Building a tighter nanobody against a GNAT family N-acetyltransferase, one mutation at a time

The surface in question was a mixed patch of an N-acetyltransferase of the GNAT family from Carnobacteriaceae, formed by strands, the loops beside them and one face of a helix. Greasy side chains sat there among acidic and basic ones, so a binder had to offer both packing and matched charge. The binder was a nanobody, whose three CDR loops do most of the touching. The structures and the verdicts on binding were all computed, coming from a structure prediction model's view of each variant's interface, and nothing was measured.

Target sequence: MEFVKKGNSFVYEVDGQLLGEITYAFVKDNVIDVNHTYVSETLRGQGIAKKLVDTVVAYAKEEQLKIIPTCPYVVALFEKDDVYQEIMFKQ
Starting nanobody: EVQLQASGGGLVQPGGSLRLSCAASGITSNIVDMSWYRQAPGKQREVVATIYYRGIIVYQDSVEGRFTISRDMAKNTVYLQMNSLKPEDTAVYFCNARLFDPNSEQYWGQGTQVTVSS

Predicted complex (target, then binder):
Amino acid sequence: MEFVKKGNSFVYEVDGQLLGEITYAFVKDNVIDVNHTYVSETLRGQGIAKKLVDTVVAYAKEEQLKIIPTCPYVVALFEKDDVYQEIMFKQ
Amino acid sequence: EVQLQASGGGLVQPGGSLRLSCAASGITSNIVDMSWYRQAPGKQREVVATIYYRGIIVYQDSVEGRFTISRDMAKNTVYLQMNSLKPEDTAVYFCNARLFDPNSEQYWGQGTQVTVSS
């Protein structure tokens, strides 16, 4: 399963159909607001949302960015799992 | 129904100050952030300042140090204190609230005009 970067999104498409997406926006030069996650009902229960989050986290680490989580799924995941604390934007 | 009421705009000389207010009604405890945006004639709307849940604050570089966003949680009101105003701050200012939901619902207030001219 590969997620393709399209602009400010990482997407999973099959035959031109969007099945998964995570979207971010720059709020400062080195800070992104991760504000949208989508997983098609046909893919529910396969952990795709967490994989999308881990993809954008890996991207942020590679690009020396910090994340403000604002999408409900991402907010909940970051609150639950301490591994994401290093990538979170701190004031 | 969620409603945002923005106020406080006006005409001011360079170096002056204004304080914008945005009162929210119909909102529960589901606010992700509240923001001020601005739009100058012929320009795209741009974010000026955002206050996130838990109190994280982000400013556009051009206003940092001059503008202060704050929030009165009891009144569901966000403020923008604008000091050291410059002609380039002239714009219609809009408040915005984003709610916790899977569809990232946003609500916008009516714009309030800020004009900085000598």
């Amino acid at each position: 399963m590969e997620f393709v970067k399209k602009g400010n999104s990482f997407v999973y498409e099959v035959d031109g159909q969007l099945l998964g997406e995570i979207t971010y926006a720059f709020v400062k030069d080195n800070v992104i607001d991760v504000n949208h996650t989508y997983v098609s009902e046909t893919l529910r229960g396969q952990g795709i949302a967490k994989k999308l989050v881990d993809t954008v986290v890996a991207y942020a680490k590679e690009e020396q960015l910090k994340i403000i989580p604002t999408c409900p799924y991402v907010v909940a995941l970051f609150e639950k799992d301490d591994v994401y604390q290093e990538i979170m934007f701190k004031q | 129904e969620v409603q945002l009421q923005a106020s406080g705009g006006g005409l001011v000389q360079p170096g002056g100050s204004l304080r914008l207010s945005c009162a929210a009604s119909g909102i529960t405890s589901n606010i992700v952030d509240m923001s001020w945006y601005r739009q100058a004639p012929g320009k795209q709307r741009e974010v000026v300042a955002t206050i996130y849940y838990r109190g994280i604050i982000v400013y556009q570089d051009s206003v940092e140090g001059r503008f202060t966003i704050s929030r009165d949680m009891a009144k569901n009101t966000v403020y923008l204190q604008m000091n050291s105003l410059k002609p380039e701050d002239t714009a219609v200012y809009f408040c915005n609230a984003r709610l916790f939901d899977p569809n990232s619902e946003q609500y916008w207030g009516q714009g309030t005009q800020v004009t900085v001219s000598s």

Residues were numbered sequentially along each chain. The modelled site included the target's Val27, Lys28, Asp33 and Ile68 on strands, Thr70 and Phe89 in loops, and Pro72, Val75 and Glu79 on the helix. The starting design had no pose that could be trusted. Each mutant was compared with the baseline, the best design so far.

Mutant 1. I56V/R98T changed CDR2 and CDR3 together. With both mutations in place, the binder plausibly bound the target worse, by prediction, and the baseline stayed as it was. Neither the old side chains nor the new ones had a trustworthy position, so the contacts could not explain the result or divide it between the two mutations.

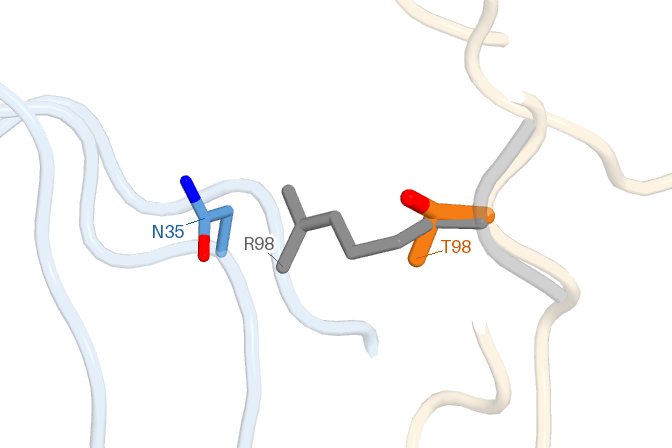
The R98T mutation in CDR3, with the old side chain in gray, the new one in orange and the target's Asn35 in blue. Here and below, any dashes link polar atoms that lie close in one sampled model; the text counts only contacts that most of the models share.

Mutant 2. D101T swapped an acidic CDR3 residue for a small, uncharged one. Modelled in complex with the target, this mutant was seemingly a stronger binder, and it became the baseline. Asp101 had no reliable placement; Thr101 lightly touched the target's Pro72. Perhaps an uncharged side chain suited the proline better, though so slight a contact was thin evidence.

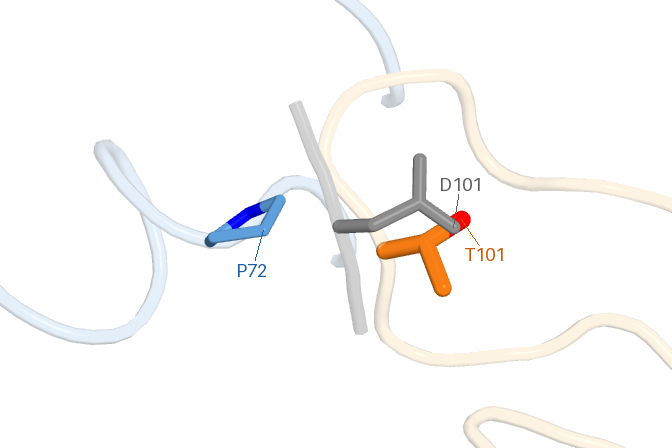
The D101T mutation in CDR3, beside the target's Pro72.

Mutant 3. R54K/N103D altered CDR2 and CDR3. Provided both were present, the binder's hold on the target was predicted to tighten, and both were carried forward. Arg54 had made a salt bridge with the target's Glu79; Lys54 kept it and also packed against that residue. Position 103 had no steady contact before or after. Either basic residue could pair with the glutamate, but the two mutations were never separated, so neither earned the credit.

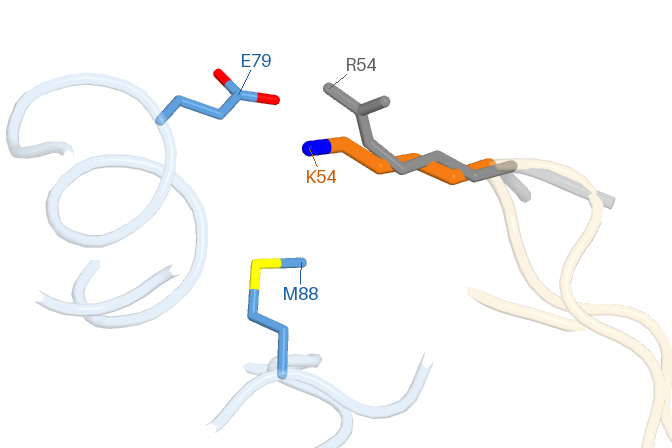
The R54K mutation in CDR2, with the target's Glu79 and Met88.

Mutant 4. I56T put a shorter, more polar side chain in CDR2. It seemed that this mutant bound the target far less strongly than the baseline, in the model's estimate, so the baseline kept Ile56. That isoleucine had packed on the target's Phe89 and Gln91, whereas Thr56 had no trustworthy pose. Threonine probably offered too little greasy surface there.

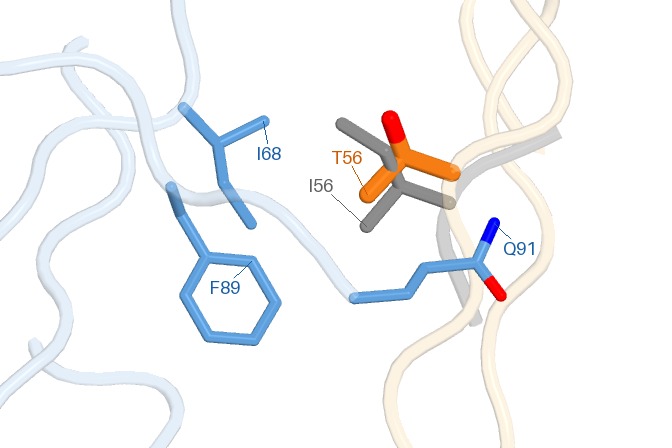
The I56T mutation in CDR2, with the target's Ile68, Phe89 and Gln91.

Mutant 5. R98Y replaced a basic CDR3 residue with an aromatic one. The mutation was predicted to be severely detrimental to binding the target, and it was dropped. Arg98 had formed a salt bridge with the target's Asp33 and packed on its Thr70; with Tyr98 the pose could no longer be trusted. Tyrosine has no positive charge to pair with the aspartate, which likely mattered.

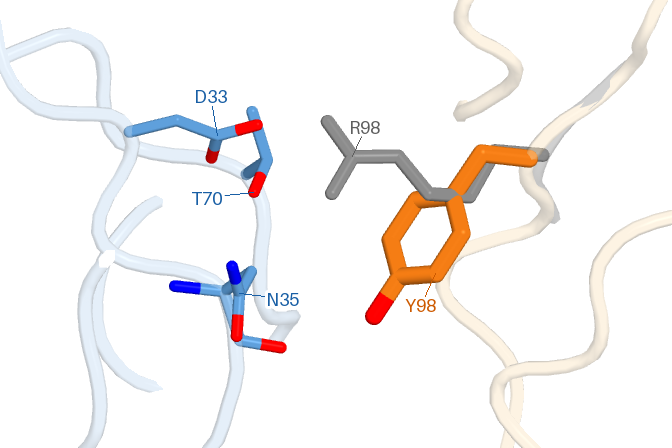
The R98Y mutation in CDR3, laid onto the earlier design's pose near the target's Asp33, Asn35 and Thr70.

Mutant 6. S104G removed a side chain from CDR3. It was likely an improvement, according to the model, and it joined the baseline. The side chain of Ser104 had hydrogen-bonded to the backbone of the target's Asn35, and Gly104 made no steady contact at all. The contacts therefore did not explain the gain; they suggested only that this hydrogen bond was dispensable.

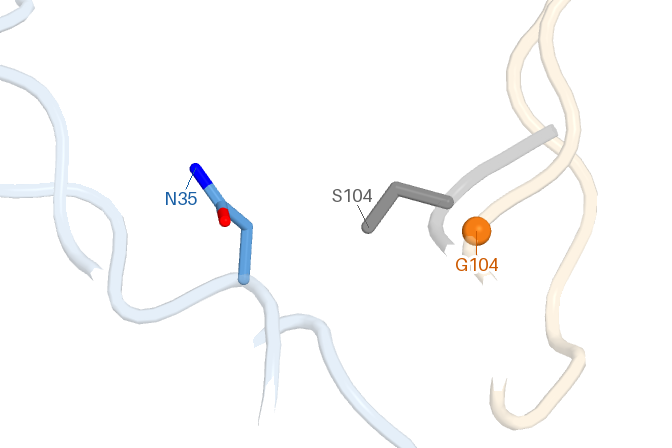
The S104G mutation in CDR3, near the target's Asn35.

Mutant 7. I56L exchanged one greasy CDR2 side chain for another of the same size. With it in place, the binder plausibly bound the target worse, again by prediction, and Ile56 stayed in the baseline. Ile56 had packed on the target's Phe89, while Leu56 reached Ile68, Phe89 and Gln91. More contacts came with a poorer result, so the contact pattern left it unexplained.

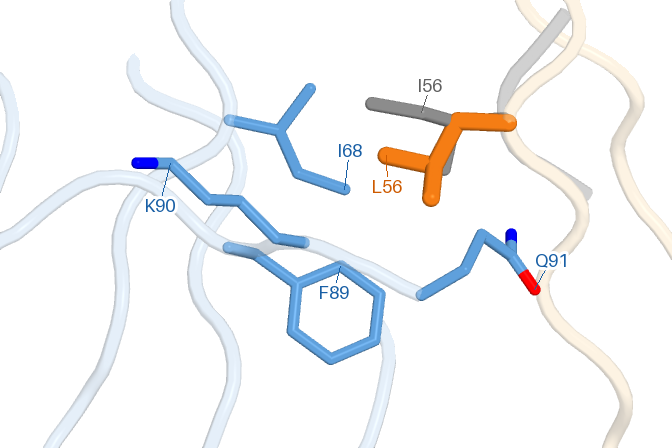
The I56L mutation in CDR2, with the target's Ile68, Phe89, Lys90 and Gln91.

Mutant 8. D33A took an acidic side chain out of the binder's CDR1. Modelled in complex with the target, the mutant was seemingly a stronger binder, and the mutation was kept. The binder's Asp33 had sat close to the target's own Asp33, like charge facing like; Ala33 made no steady contact. Relief of that repulsion probably helped, even though Tyr59 lost a backbone hydrogen bond to the target's Lys28 and Arg98 no longer packed on Thr70.

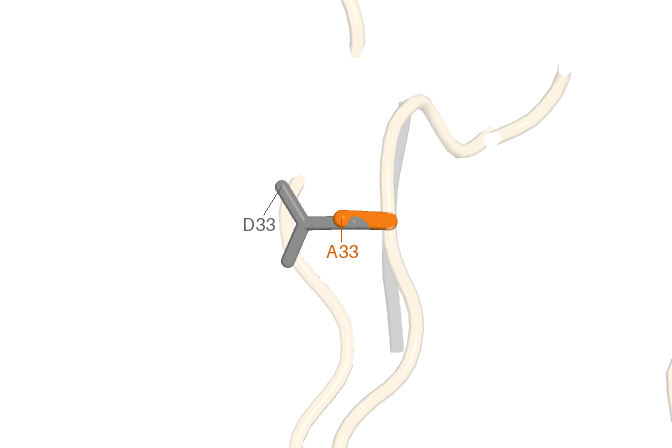
The D33A mutation in CDR1, where no target residue lies close enough to be drawn.

Mutant 9. I57G/F100E changed one residue in CDR2 and one in CDR3. Provided both were present, the binder's hold on the target was predicted to loosen greatly, and the baseline was unchanged. The backbone of residue 57 had hydrogen-bonded to the target's Gln91, but Gly57 only brushed it. Phe100 had packed on Pro72 and Val75, and Glu100 kept only Pro72. A charged side chain likely suited that greasy spot poorly, but the share of each mutation was unknown.

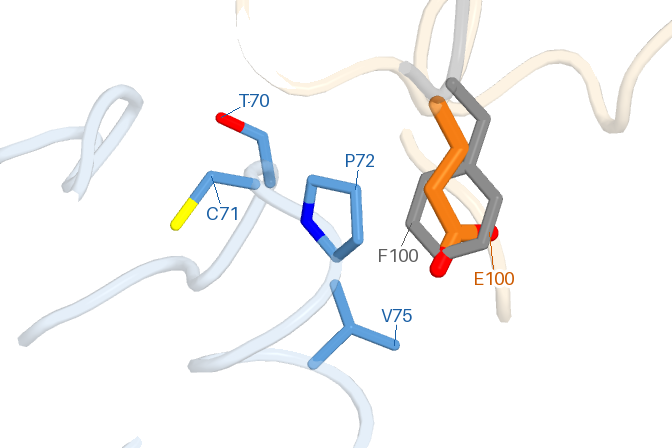
The F100E mutation in CDR3, from the I57G/F100E mutant, with the target's Thr70, Cys71, Pro72 and Val75.

Mutant 10. R98N placed a shorter, neutral residue in CDR3. It seemed that the mutant bound the target far less strongly than the baseline, in the prediction, and Arg98 was retained. The arginine had held a salt bridge with the target's Asp33 and a hydrogen bond to Thr70; Asn98 had no steady contact. New packing of Val58 on Phe89 did not make up for it. As with tyrosine, the missing positive charge was the likely reason.

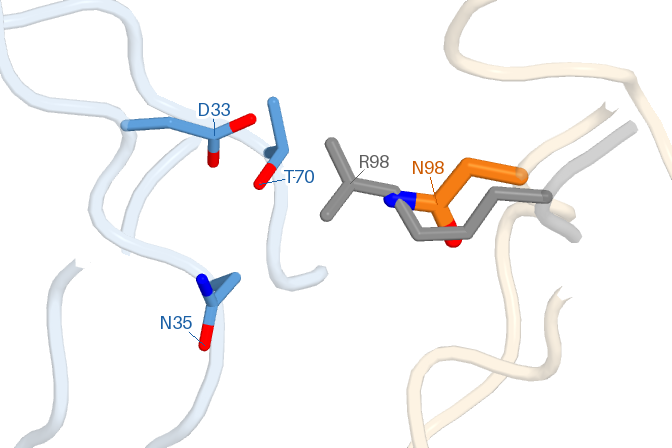
The R98N mutation in CDR3, with the target's Asp33, Asn35 and Thr70.

Mutant 11. Y52K/T101V altered CDR2 and CDR3. The pair was predicted to be strongly detrimental to binding the target, and neither mutation was kept. Tyr52 had packed on the target's Ile68 and Thr70, and Thr101 had only grazed Pro72; both replacements lacked a trustworthy pose. Trading an aromatic ring for a charged chain was plausibly the costlier change, but the pair was not separated.

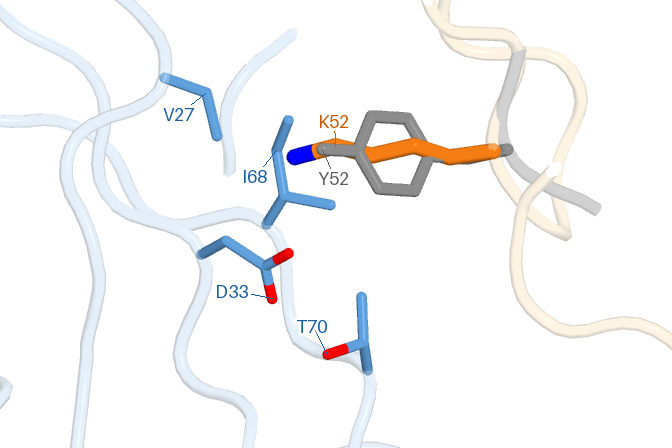
The Y52K mutation in CDR2, laid onto the earlier design's pose near the target's Val27, Asp33, Ile68 and Thr70.

Mutant 12. Y52F/T101M made another pair at the same positions. It was likely a serious setback, in the model's judgment, and the baseline stood. Phe52 packed more widely than Tyr52, on Val27, Asp33, Ile68 and Thr70, and Met101 still only grazed Pro72. Asp103 gained a hydrogen bond to His36. Elsewhere, though, Glu64 lost its salt bridge with Lys28 and Phe100 its packing on Val75, which may account for part of the drop.

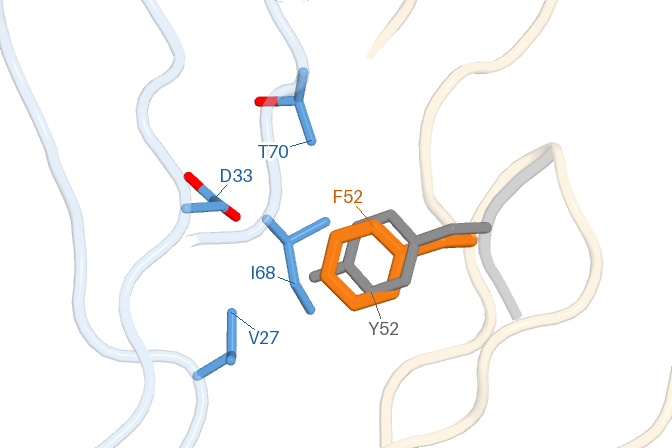
The Y52F mutation in CDR2, with the target's Val27, Asp33, Ile68 and Thr70.

Mutant 13. Y52S/R98Y changed CDR2 and CDR3 at once. With both in place, the binder plausibly bound the target far worse, by prediction, and the baseline was kept. Tyr52's packing on Ile68 and Thr70 and Arg98's salt bridge with Asp33 gave way to a pose that could not be trusted. R98Y had already fared very badly alone, so the share owed to Y52S was unclear.

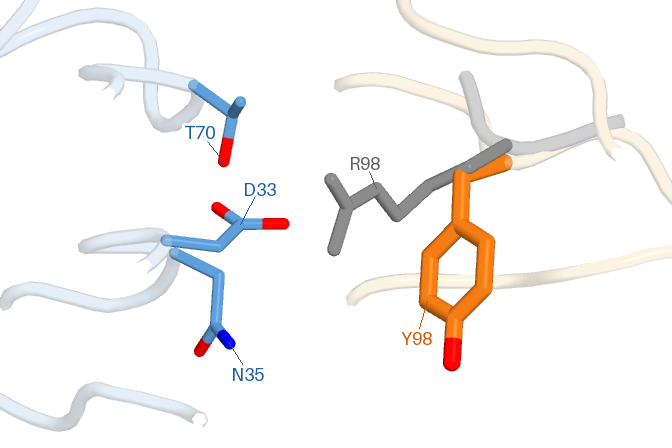
The R98Y mutation in CDR3, from the Y52S/R98Y mutant, laid onto the earlier design's pose near the target's Asp33, Asn35 and Thr70.

Mutant 14. I57Y/Y59I rearranged the end of CDR2. Modelled in complex with the target, the mutant was seemingly a stronger binder, and both mutations entered the baseline. Residue 57 kept its backbone hydrogen bond to the target's Gln91, and the new tyrosine also packed on that residue. Ile59 made a backbone hydrogen bond to Lys28, which Tyr59 had merely brushed. The larger Tyr57 side chain probably offered more surface to Gln91, but this mutant alone could not divide the gain.

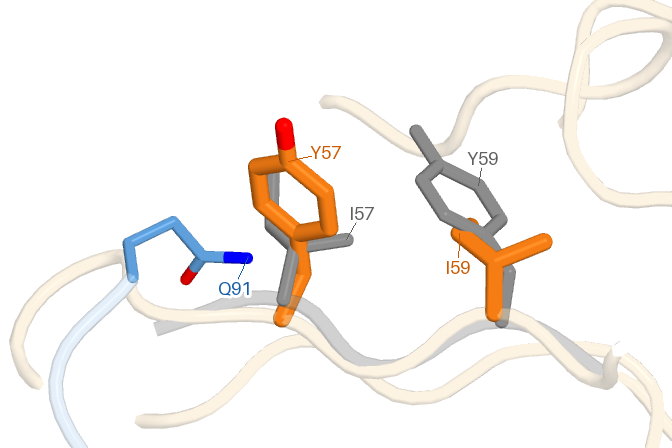
The I57Y/Y59I mutations in CDR2, with the target's Gln91.

Mutant 15. F100Y added a hydroxyl to the CDR3 ring. Provided it was present, the binder's hold on the target was predicted to loosen, so Phe100 remained. Both residues packed on Pro72 and Val75, so the listed contacts did not separate them. The added polar group may have been unwelcome in a greasy setting.

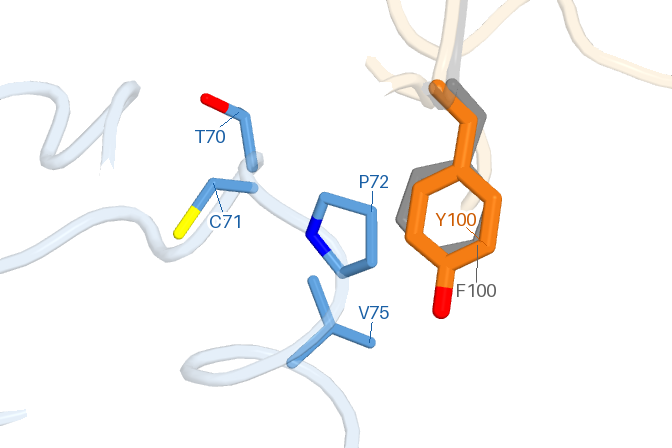
The F100Y mutation in CDR3, with the target's Thr70, Cys71, Pro72 and Val75.

Mutant 16. P102Y put a large aromatic residue in CDR3. It seemed that the mutant bound the target about as strongly as the baseline, as modelled, and it was not carried forward. Pro102 had only grazed His36 and Pro72; Tyr102 gained a backbone hydrogen bond to His36 and packed on Cys71, Pro72 and Tyr73. Why these additions brought no gain was not evident from the contacts.

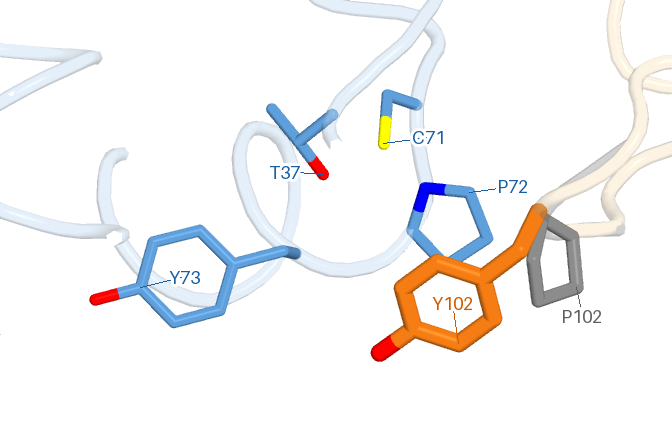
The P102Y mutation in CDR3, with the target's Thr37, Cys71, Pro72 and Tyr73.

Mutant 17. Y57I restored isoleucine at that CDR2 position while leaving Ile59 in place. The mutation was predicted to be detrimental to binding the target, and Tyr57 stayed. Its backbone hydrogen bond to Gln91 and its packing there shrank to a light touch on Phe89 and Gln91, and Ile59 lost its backbone hydrogen bond to Lys28. This isolated a benefit for Tyr57, probably through its larger surface.

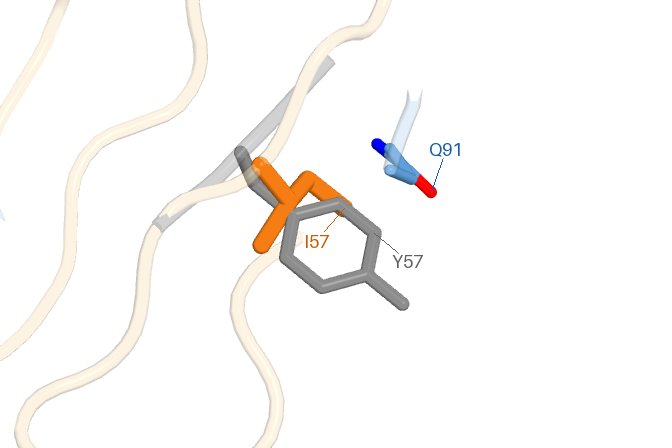
The Y57I mutation in CDR2, with the target's Gln91.

The best design overall was mutant 14, which carried D33A, R54K, I57Y, Y59I, D101T, N103D and S104G. It was predicted to bind far more strongly than the starting nanobody, through an interface the model placed with confidence.

Final nanobody: EVQLQASGGGLVQPGGSLRLSCAASGITSNIVAMSWYRQAPGKQREVVATIYYKGIYVIQDSVEGRFTISRDMAKNTVYLQMNSLKPEDTAVYFCNARLFTPDGEQYWGQGTQVTVSS

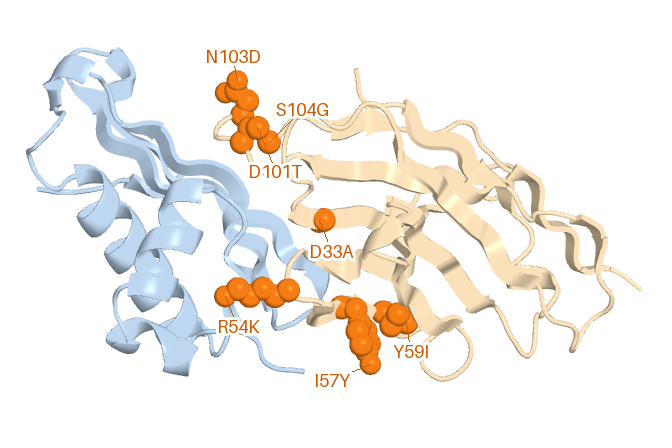
The whole final complex, with the target in pale blue, the binder in pale orange and the side chains that differ from the start as orange spheres.

What this target wanted from a binder, as far as the predictions went, was charge in a few exact places and greasy or aromatic packing between them. They favored arginine at position 98, facing the target's Asp33, since tyrosine and asparagine both fared far worse. A basic residue at 54 suited Glu79, with lysine doing well in a pair that was never split. Position 33 was better without an acid so near the target's Asp33.

For packing, the predictions favored isoleucine at 56, where threonine was far worse and leucine also worse, and phenylalanine at 100, where even tyrosine lost ground. Tyrosine at 57 was supported by its own reversal, but isoleucine at 59 was never tested alone. Tyrosine at 52 looked worth keeping, though every change there came with another mutation. Position 104 did not need its side chain, and a bulky residue at 102 added nothing. The mutations to avoid were those that stripped the charge from 98, put polar or charged groups into the greasy contacts, or set an acid against the target's own.